Single swaps in a minibinder against a CdiI immunity protein

The target was a CdiI immunity protein domain-containing protein from Actinomycetes.

Target sequence: MERDSQLVRDLVAVAPGFEDLFDAHVFNEEGVLPHVFFWDVVQETVASFLGGSGTDWRVTLRFLEEQLRLDVPEVGQVVTTSFLFNLPWSDQPGYDLVDHLGPALSARFAAVRPSG

Starting binder: MRKVRAVRKHNGVWYALVILMSDGDVIAMSLPAESEKEAKEWIEKILDLGEEFDQAGLFSQSEEFIKKAAELIGEDPEEVKGNTWPIFASGLN

Predicted complex (target, then binder):
Amino acid sequence: MERDSQLVRDLVAVAPGFEDLFDAHVFNEEGVLPHVFFWDVVQETVASFLGGSGTDWRVTLRFLEEQLRLDVPEVGQVVTTSFLFNLPWSDQPGYDLVDHLGPALSARFAAVRPSG
Amino acid sequence: MRKVRAVRKHNGVWYALVILMSDGDVIAMSLPAESEKEAKEWIEKILDLGEEFDQAGLFSQSEEFIKKAAELIGEDPEEVKGNTWPIFASGLN
Repeated sequence: MERDSQLVRDLVAVAPGFEDLFDAHVFNEEGVLPHVFFWDVVQETVASFLGGSGTDWRVTLRFLEEQLRLDVPEVGQVVTTSFLFNLPWSDQPGYDLVDHLGPALSARFAAVRPSG
Repeated sequence: MRKVRAVRKHNGVWYALVILMSDGDVIAMSLPAESEKEAKEWIEKILDLGEEFDQAGLFSQSEEFIKKAAELIGEDPEEVKGNTWPIFASGLN
């Protein structure tokens, strides 16, 4: 299994609230497309942060921090391009989630979105 | 070249998601459109452009790709650039 596809399965394993999202994704895309799935993950994580979702945004952020620290290029690409880059902008609801990024996520976020 | 496409609606806004991957290079776009139909039309134009750039050996020229994509969909190149993440295996711009 490719490391970026394994990232998706590992997220669902530690955060079962993503099971319905994962099942819908596999059905609609006829497989696992990590970049598309993590676009959906960022939106769900923001919704959880704002109090509207059953997922646990703290678990998700902790998981992604640990995964980014592994320094696996394929994992870093998904986390960076599909999760971090698509976090809310500073004038949007949920931007305060950025204040809760762990050190590795925060450093990568500053690198890809230097203006915040 | 791998091509990933999706349309999503979030907070009342339609998004055209396009991810193009060739030889370790990635161009990822998340473009807000006014409708589902517009998002789908943008996706098709951008995928065709990506194939043309890949066949021409130009996929690593992400700035030119962004300018051409913006022309094809009728959007401001700076807005498209702001919603595009080009990643390079070689580190060249």

All structures and effects on binding below came from a prediction model, not from laboratory tests.

Design 1 carried p.Leu17Glu in the binder's second strand, where leucine had rested against target Trp39. With this swap, predicted affinity fell, and the starting binder remained the parent. The model could not place the variant reliably, so its contacts were unknown; a charged carboxylate was probably a poor substitute for leucine beside an indole ring.

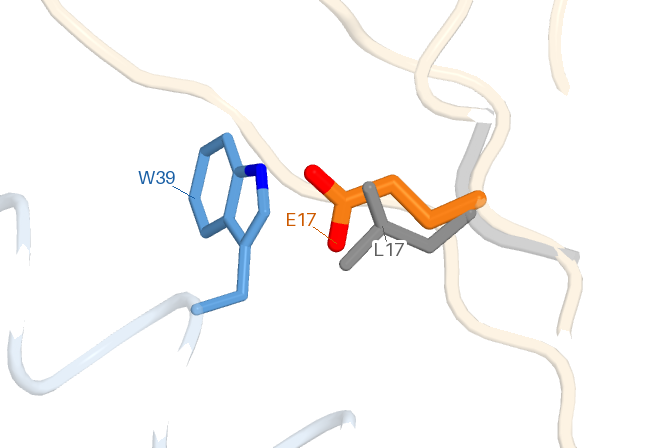
The p.Leu17Glu variant laid onto the parent's pose near target Trp39, with the old side chain gray, the new one orange and the target residue blue. Each close-up shows one of several predicted models, with close polar atoms joined by dashes; the text counts only contacts that most of the models share.

Design 2 made p.Trp85Ile in the fourth strand, where tryptophan had touched target Phe85 and Val112. As a result, modelled affinity increased greatly, and this design became the parent. Isoleucine kept both partners and added target Thr81, which binder Ala28 now also met. The smaller hydrophobic side chain likely let the sheet settle closer to the target.

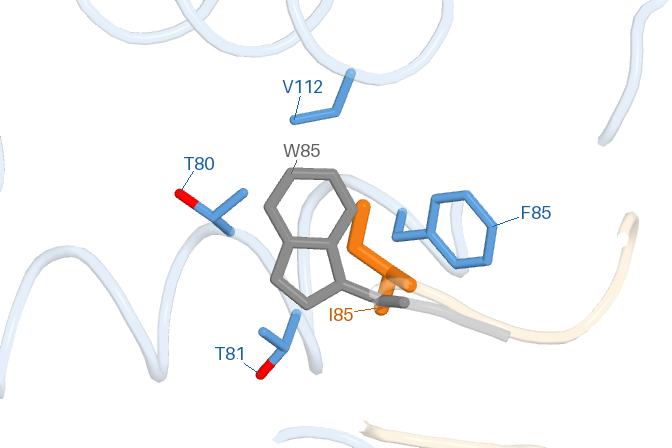
The p.Trp85Ile swap with target Thr80, Thr81, Phe85 and Val112.

Design 3 tried p.Ile87Leu on the same strand, where isoleucine had contacted target Thr80 and Thr81. Computed against the parent, the outcome was positive for binding, and the swap was kept. Leucine additionally reached target Gln77. Binder Asn93 gained a backbone hydrogen bond with target Arg108, while binder Ala28 lost its contact. Leucine's different branching may have fitted this helical surface better.

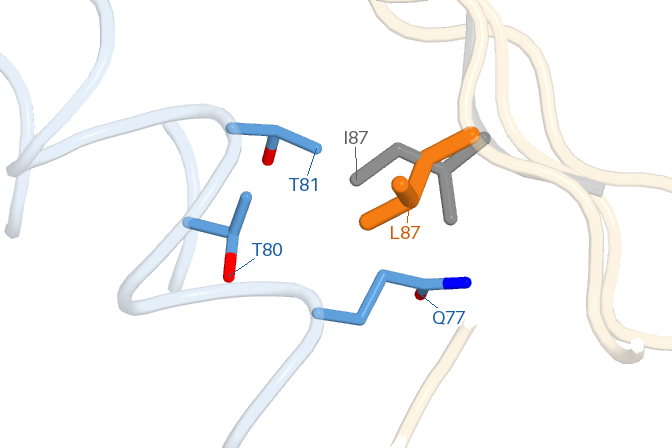
The p.Ile87Leu swap with target Gln77, Thr80 and Thr81.

Design 4 carried p.Arg2Asn in the first strand, where arginine had only grazed target Asp4. In its presence, predicted binding appeared essentially unaffected, and the parent stayed. Asparagine found no lasting partner, and the bond between binder Asn93 and target Arg108 disappeared, suggesting that neither lost contact had contributed much.

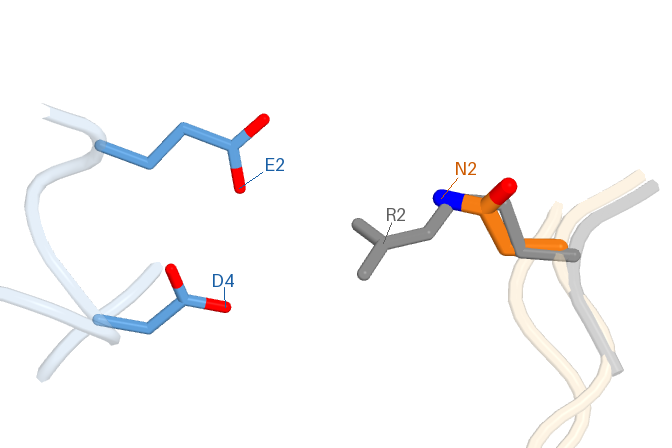
The p.Arg2Asn swap with target Glu2 and Asp4.

Design 5 made p.His10Arg in the first strand. Histidine had lain against target Trp39 and Gln43, hydrogen bonding to the latter. Introducing arginine sharply decreased predicted affinity, and the swap was dropped. Arginine still touched target Gln43 and bonded to the backbone of target Asn86, but the binder shifted. Its Val4, Ala6 and Ile19 moved onto target Trp39, while contacts with target Leu33 and Val36 and the salt bridge to target Glu29 were lost. The longer side chain may have pulled the strand out of position.

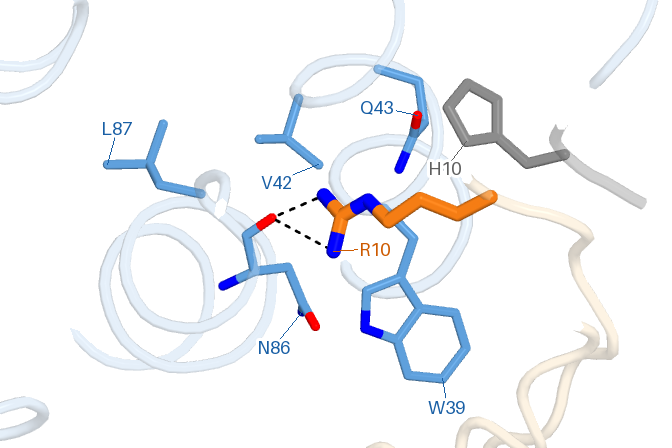
The p.His10Arg swap with target Trp39, Gln43 and Asn86.

Design 6 tried p.Leu87His, where leucine had spanned target Gln77, Thr80 and Thr81. When the binder carried histidine, expected affinity fell steeply, so leucine stayed. Histidine reached only target Gln77, which also lost its backbone hydrogen bond with binder Gly24. A flat, polar ring probably could not cover the threonine methyl groups as leucine had.

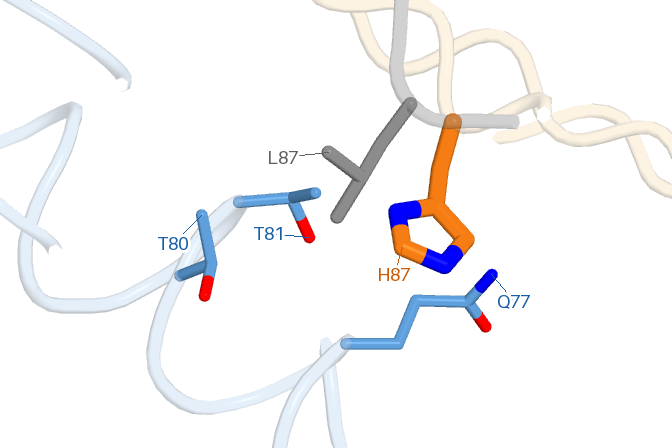
The p.Leu87His swap with target Gln77, Thr80 and Thr81.

Design 7 placed p.Leu92Asp in a loop near the binder's C-terminus, where leucine had touched target Gln77. Following the swap, computed affinity roughly held, and the parent was retained. Aspartate made no stable contact, and binder Asn93 lost its bond with target Arg108. This tail seemed peripheral to the interface.

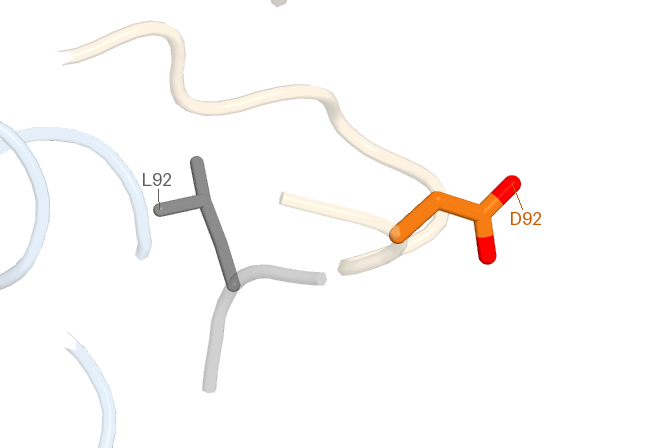
The p.Leu92Asp swap, with the parent laid onto the new pose and no target residue near enough to draw.

Design 8 carried p.Val26Gln in the third strand, where valine had sat against target Gln77. Compared with the parent, the computed outcome was strongly negative for binding, and valine stayed. Glutamine kept that contact and hydrogen bonded to target Thr81, but the pose moved. Binder Val4 left target Leu33, and binder His10 and Ser30 lost their packing and hydrogen bond, respectively, with target Trp39. Accommodating the longer polar side chain apparently cost more than its new bond returned.

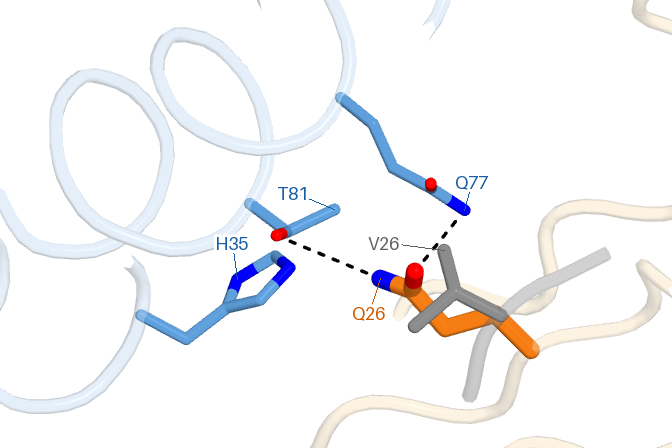
The p.Val26Gln swap with target His35, Gln77 and Thr81.

Design 9 made p.Val4Glu in the first strand, where valine had contacted target Leu33. With glutamate present, modelled binding appeared enhanced, and this design became the parent. Glutamate lay along target Leu33, Pro34 and His35 and hydrogen bonded to the backbone of target His35 and Val36, although binder Asn93 lost its bond. Backbone amides at the start of a helix often lack partners, so the carboxylate likely served as a cap.

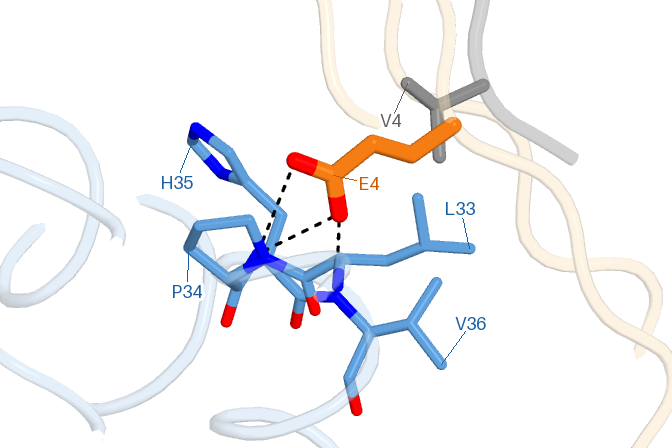
The p.Val4Glu swap with target Leu33, Pro34, His35 and Val36.

Design 10 tried p.Arg8His in the first strand. Arginine had formed salt bridges with target Glu29 and Asp40 and leaned on target Trp39. Introducing histidine greatly decreased predicted affinity, so arginine stayed. Histidine still met target Trp39 and hydrogen bonded to target Asp40, but the salt bridges were gone. It was presumably too short and too weakly charged to link the acids.

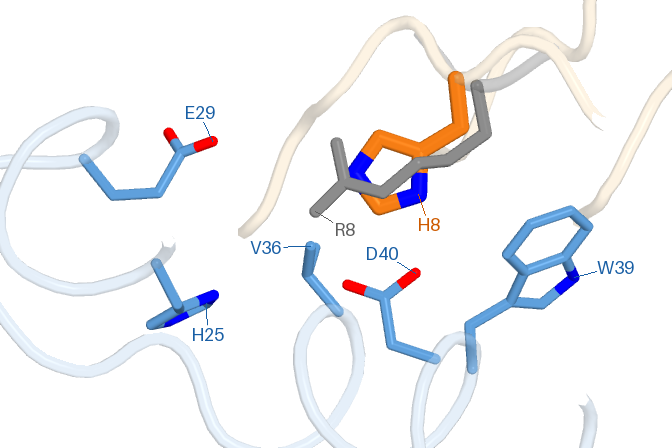
The p.Arg8His swap with target Glu29, Trp39 and Asp40.

Design 11 carried p.Ala6Ile on that strand, where alanine had faced target Val36. With isoleucine in the binder, expected affinity fell far, and the swap was discarded. The contact persisted, but binder Arg8 lost its salt bridge with target Glu29 and its packing against target Asp40. The extra bulk probably crowded the neighbouring arginine.

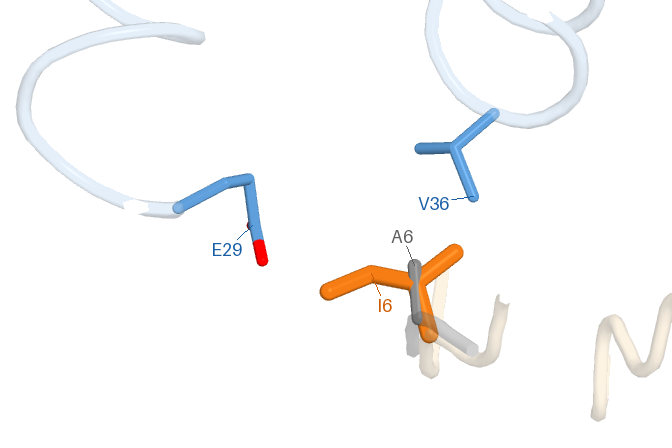
The p.Ala6Ile swap with target Glu29 and Val36.

Design 12 made p.Leu87Ser, replacing the leucine that had covered target Gln77, Thr80 and Thr81. As a result, modelled affinity decreased, and the parent stood. Serine held no consistent contact, and binder Ile85 parted from target Val112. Serine was likely too small and polar to anchor the strand.

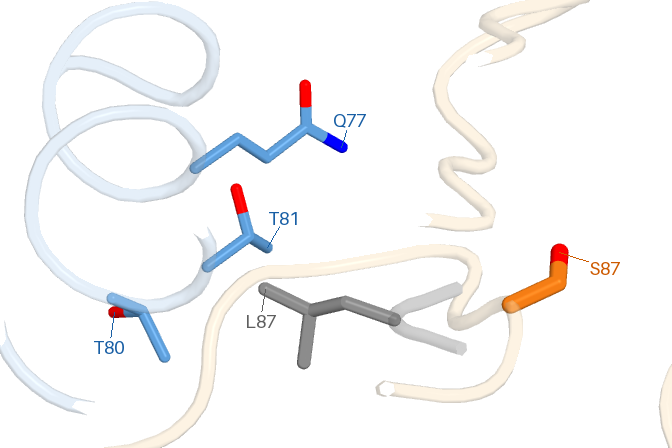
The p.Leu87Ser swap with target Gln77, Thr80 and Thr81.

Design 13 tried p.Ile85Arg, where isoleucine had nestled among target Thr81, Phe85 and Val112. Computed against the parent, the outcome was negative for binding, and isoleucine stayed. Arginine retained the threonine and phenylalanine but missed the valine. Its aliphatic stem may have supplied some packing, while its charged tip suited this largely nonpolar patch poorly.

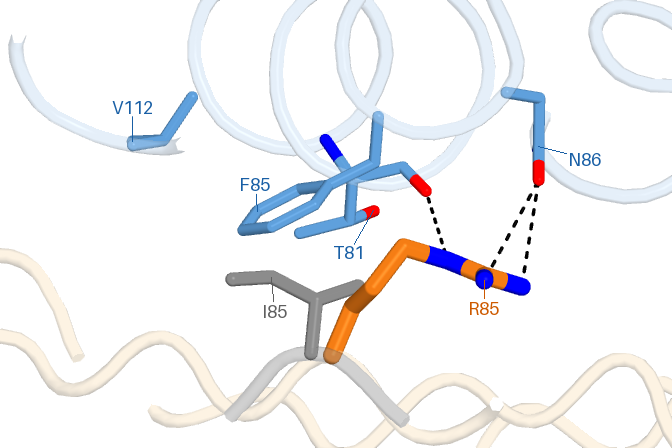
The p.Ile85Arg swap with target Thr81, Phe85, Asn86 and Val112.

Design 14 carried p.Asp25Asn in the third strand, where aspartate had brushed target Gln77. In its presence, predicted binding appeared about the same, and the swap was not kept. Asparagine made the same glancing contact, so the charge seemed to matter little.

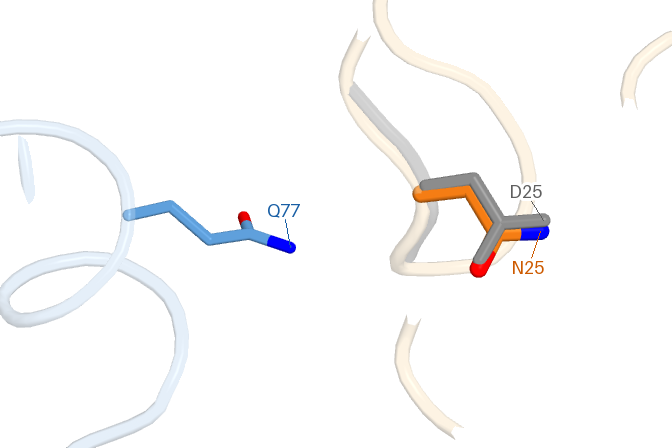
The p.Asp25Asn swap with target Gln77.

Design 15 placed p.Gly82Val in the binder's third helix, where glycine had been in marginal contact with target Phe85 and Trp89. Introducing valine left computed affinity essentially unchanged, and the parent stayed. Valine only skimmed the same residues, probably sitting too far out to pack usefully.

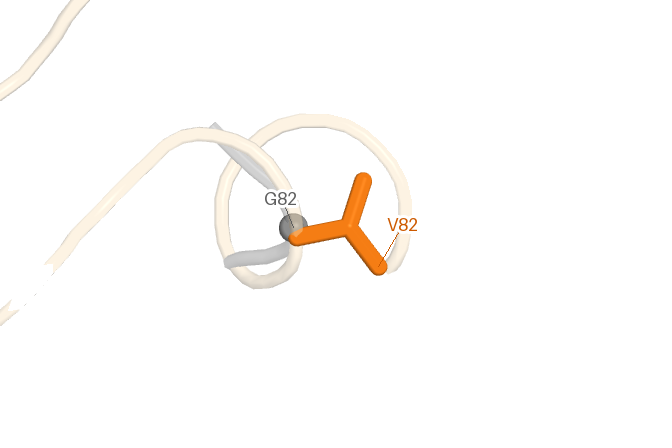
The p.Gly82Val swap, with no target residue near enough to draw.

Design 16 made p.Ala6Tyr, replacing the alanine that had touched target Val36. When the binder carried tyrosine, predicted affinity fell sharply, and alanine stayed. Tyrosine kept the contact, but the salt bridge between binder Arg8 and target Glu29 broke, as it had with isoleucine. This again suggested a lack of room.

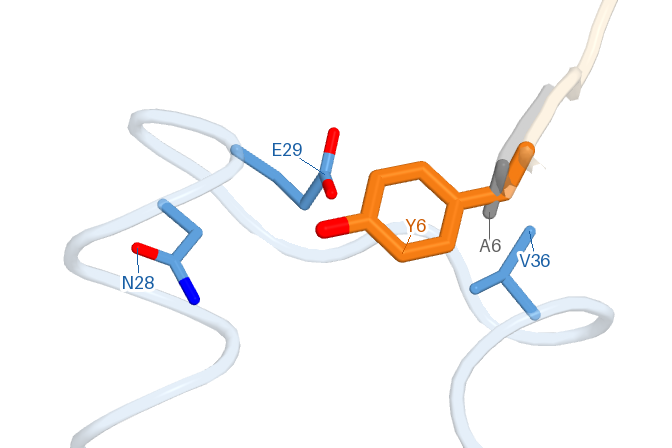
The p.Ala6Tyr swap with target Asn28, Glu29 and Val36.

The best overall was design 9, carrying p.Val4Glu/p.Trp85Ile/p.Ile87Leu. It ranked far above the starting binder in predicted binding, and its interface was modelled with confidence.

Final binder: MRKERAVRKHNGVWYALVILMSDGDVIAMSLPAESEKEAKEWIEKILDLGEEFDQAGLFSQSEEFIKKAAELIGEDPEEVKGNTIPLFASGLN

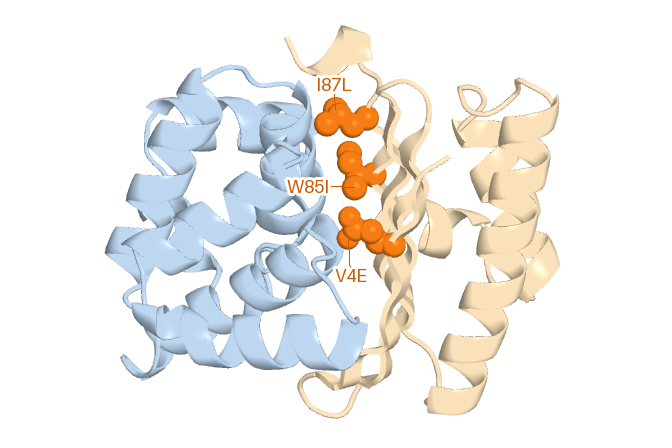
The whole final complex, with the target pale blue, the binder pale orange and the side chains of p.Val4Glu/p.Trp85Ile/p.Ile87Leu as orange spheres.

On the binder's first strand, the predictions favored glutamate at position 4 to meet the backbone of target His35 and Val36, a small residue at 6, arginine at 8 to bridge target Glu29 and Asp40, and histidine at 10 against target Trp39 and Gln43. Elsewhere they favored medium-sized aliphatic side chains: binder Leu17 on target Trp39, binder Val26 on target Gln77, binder Ile85 among target Thr81, Phe85 and Val112, and binder Leu87 across target Gln77, Thr80 and Thr81.

The swaps at binder positions 2, 25, 82 and 92 made little difference, although binder Arg2 formed salt bridges with target Glu2 and Asp4 in the final model. The predictions disfavored bulk at binder position 6, loss of the arginine at 8, longer side chains at 10 or 26, charge at 17 or 85, tryptophan at 85, and polar residues at 87.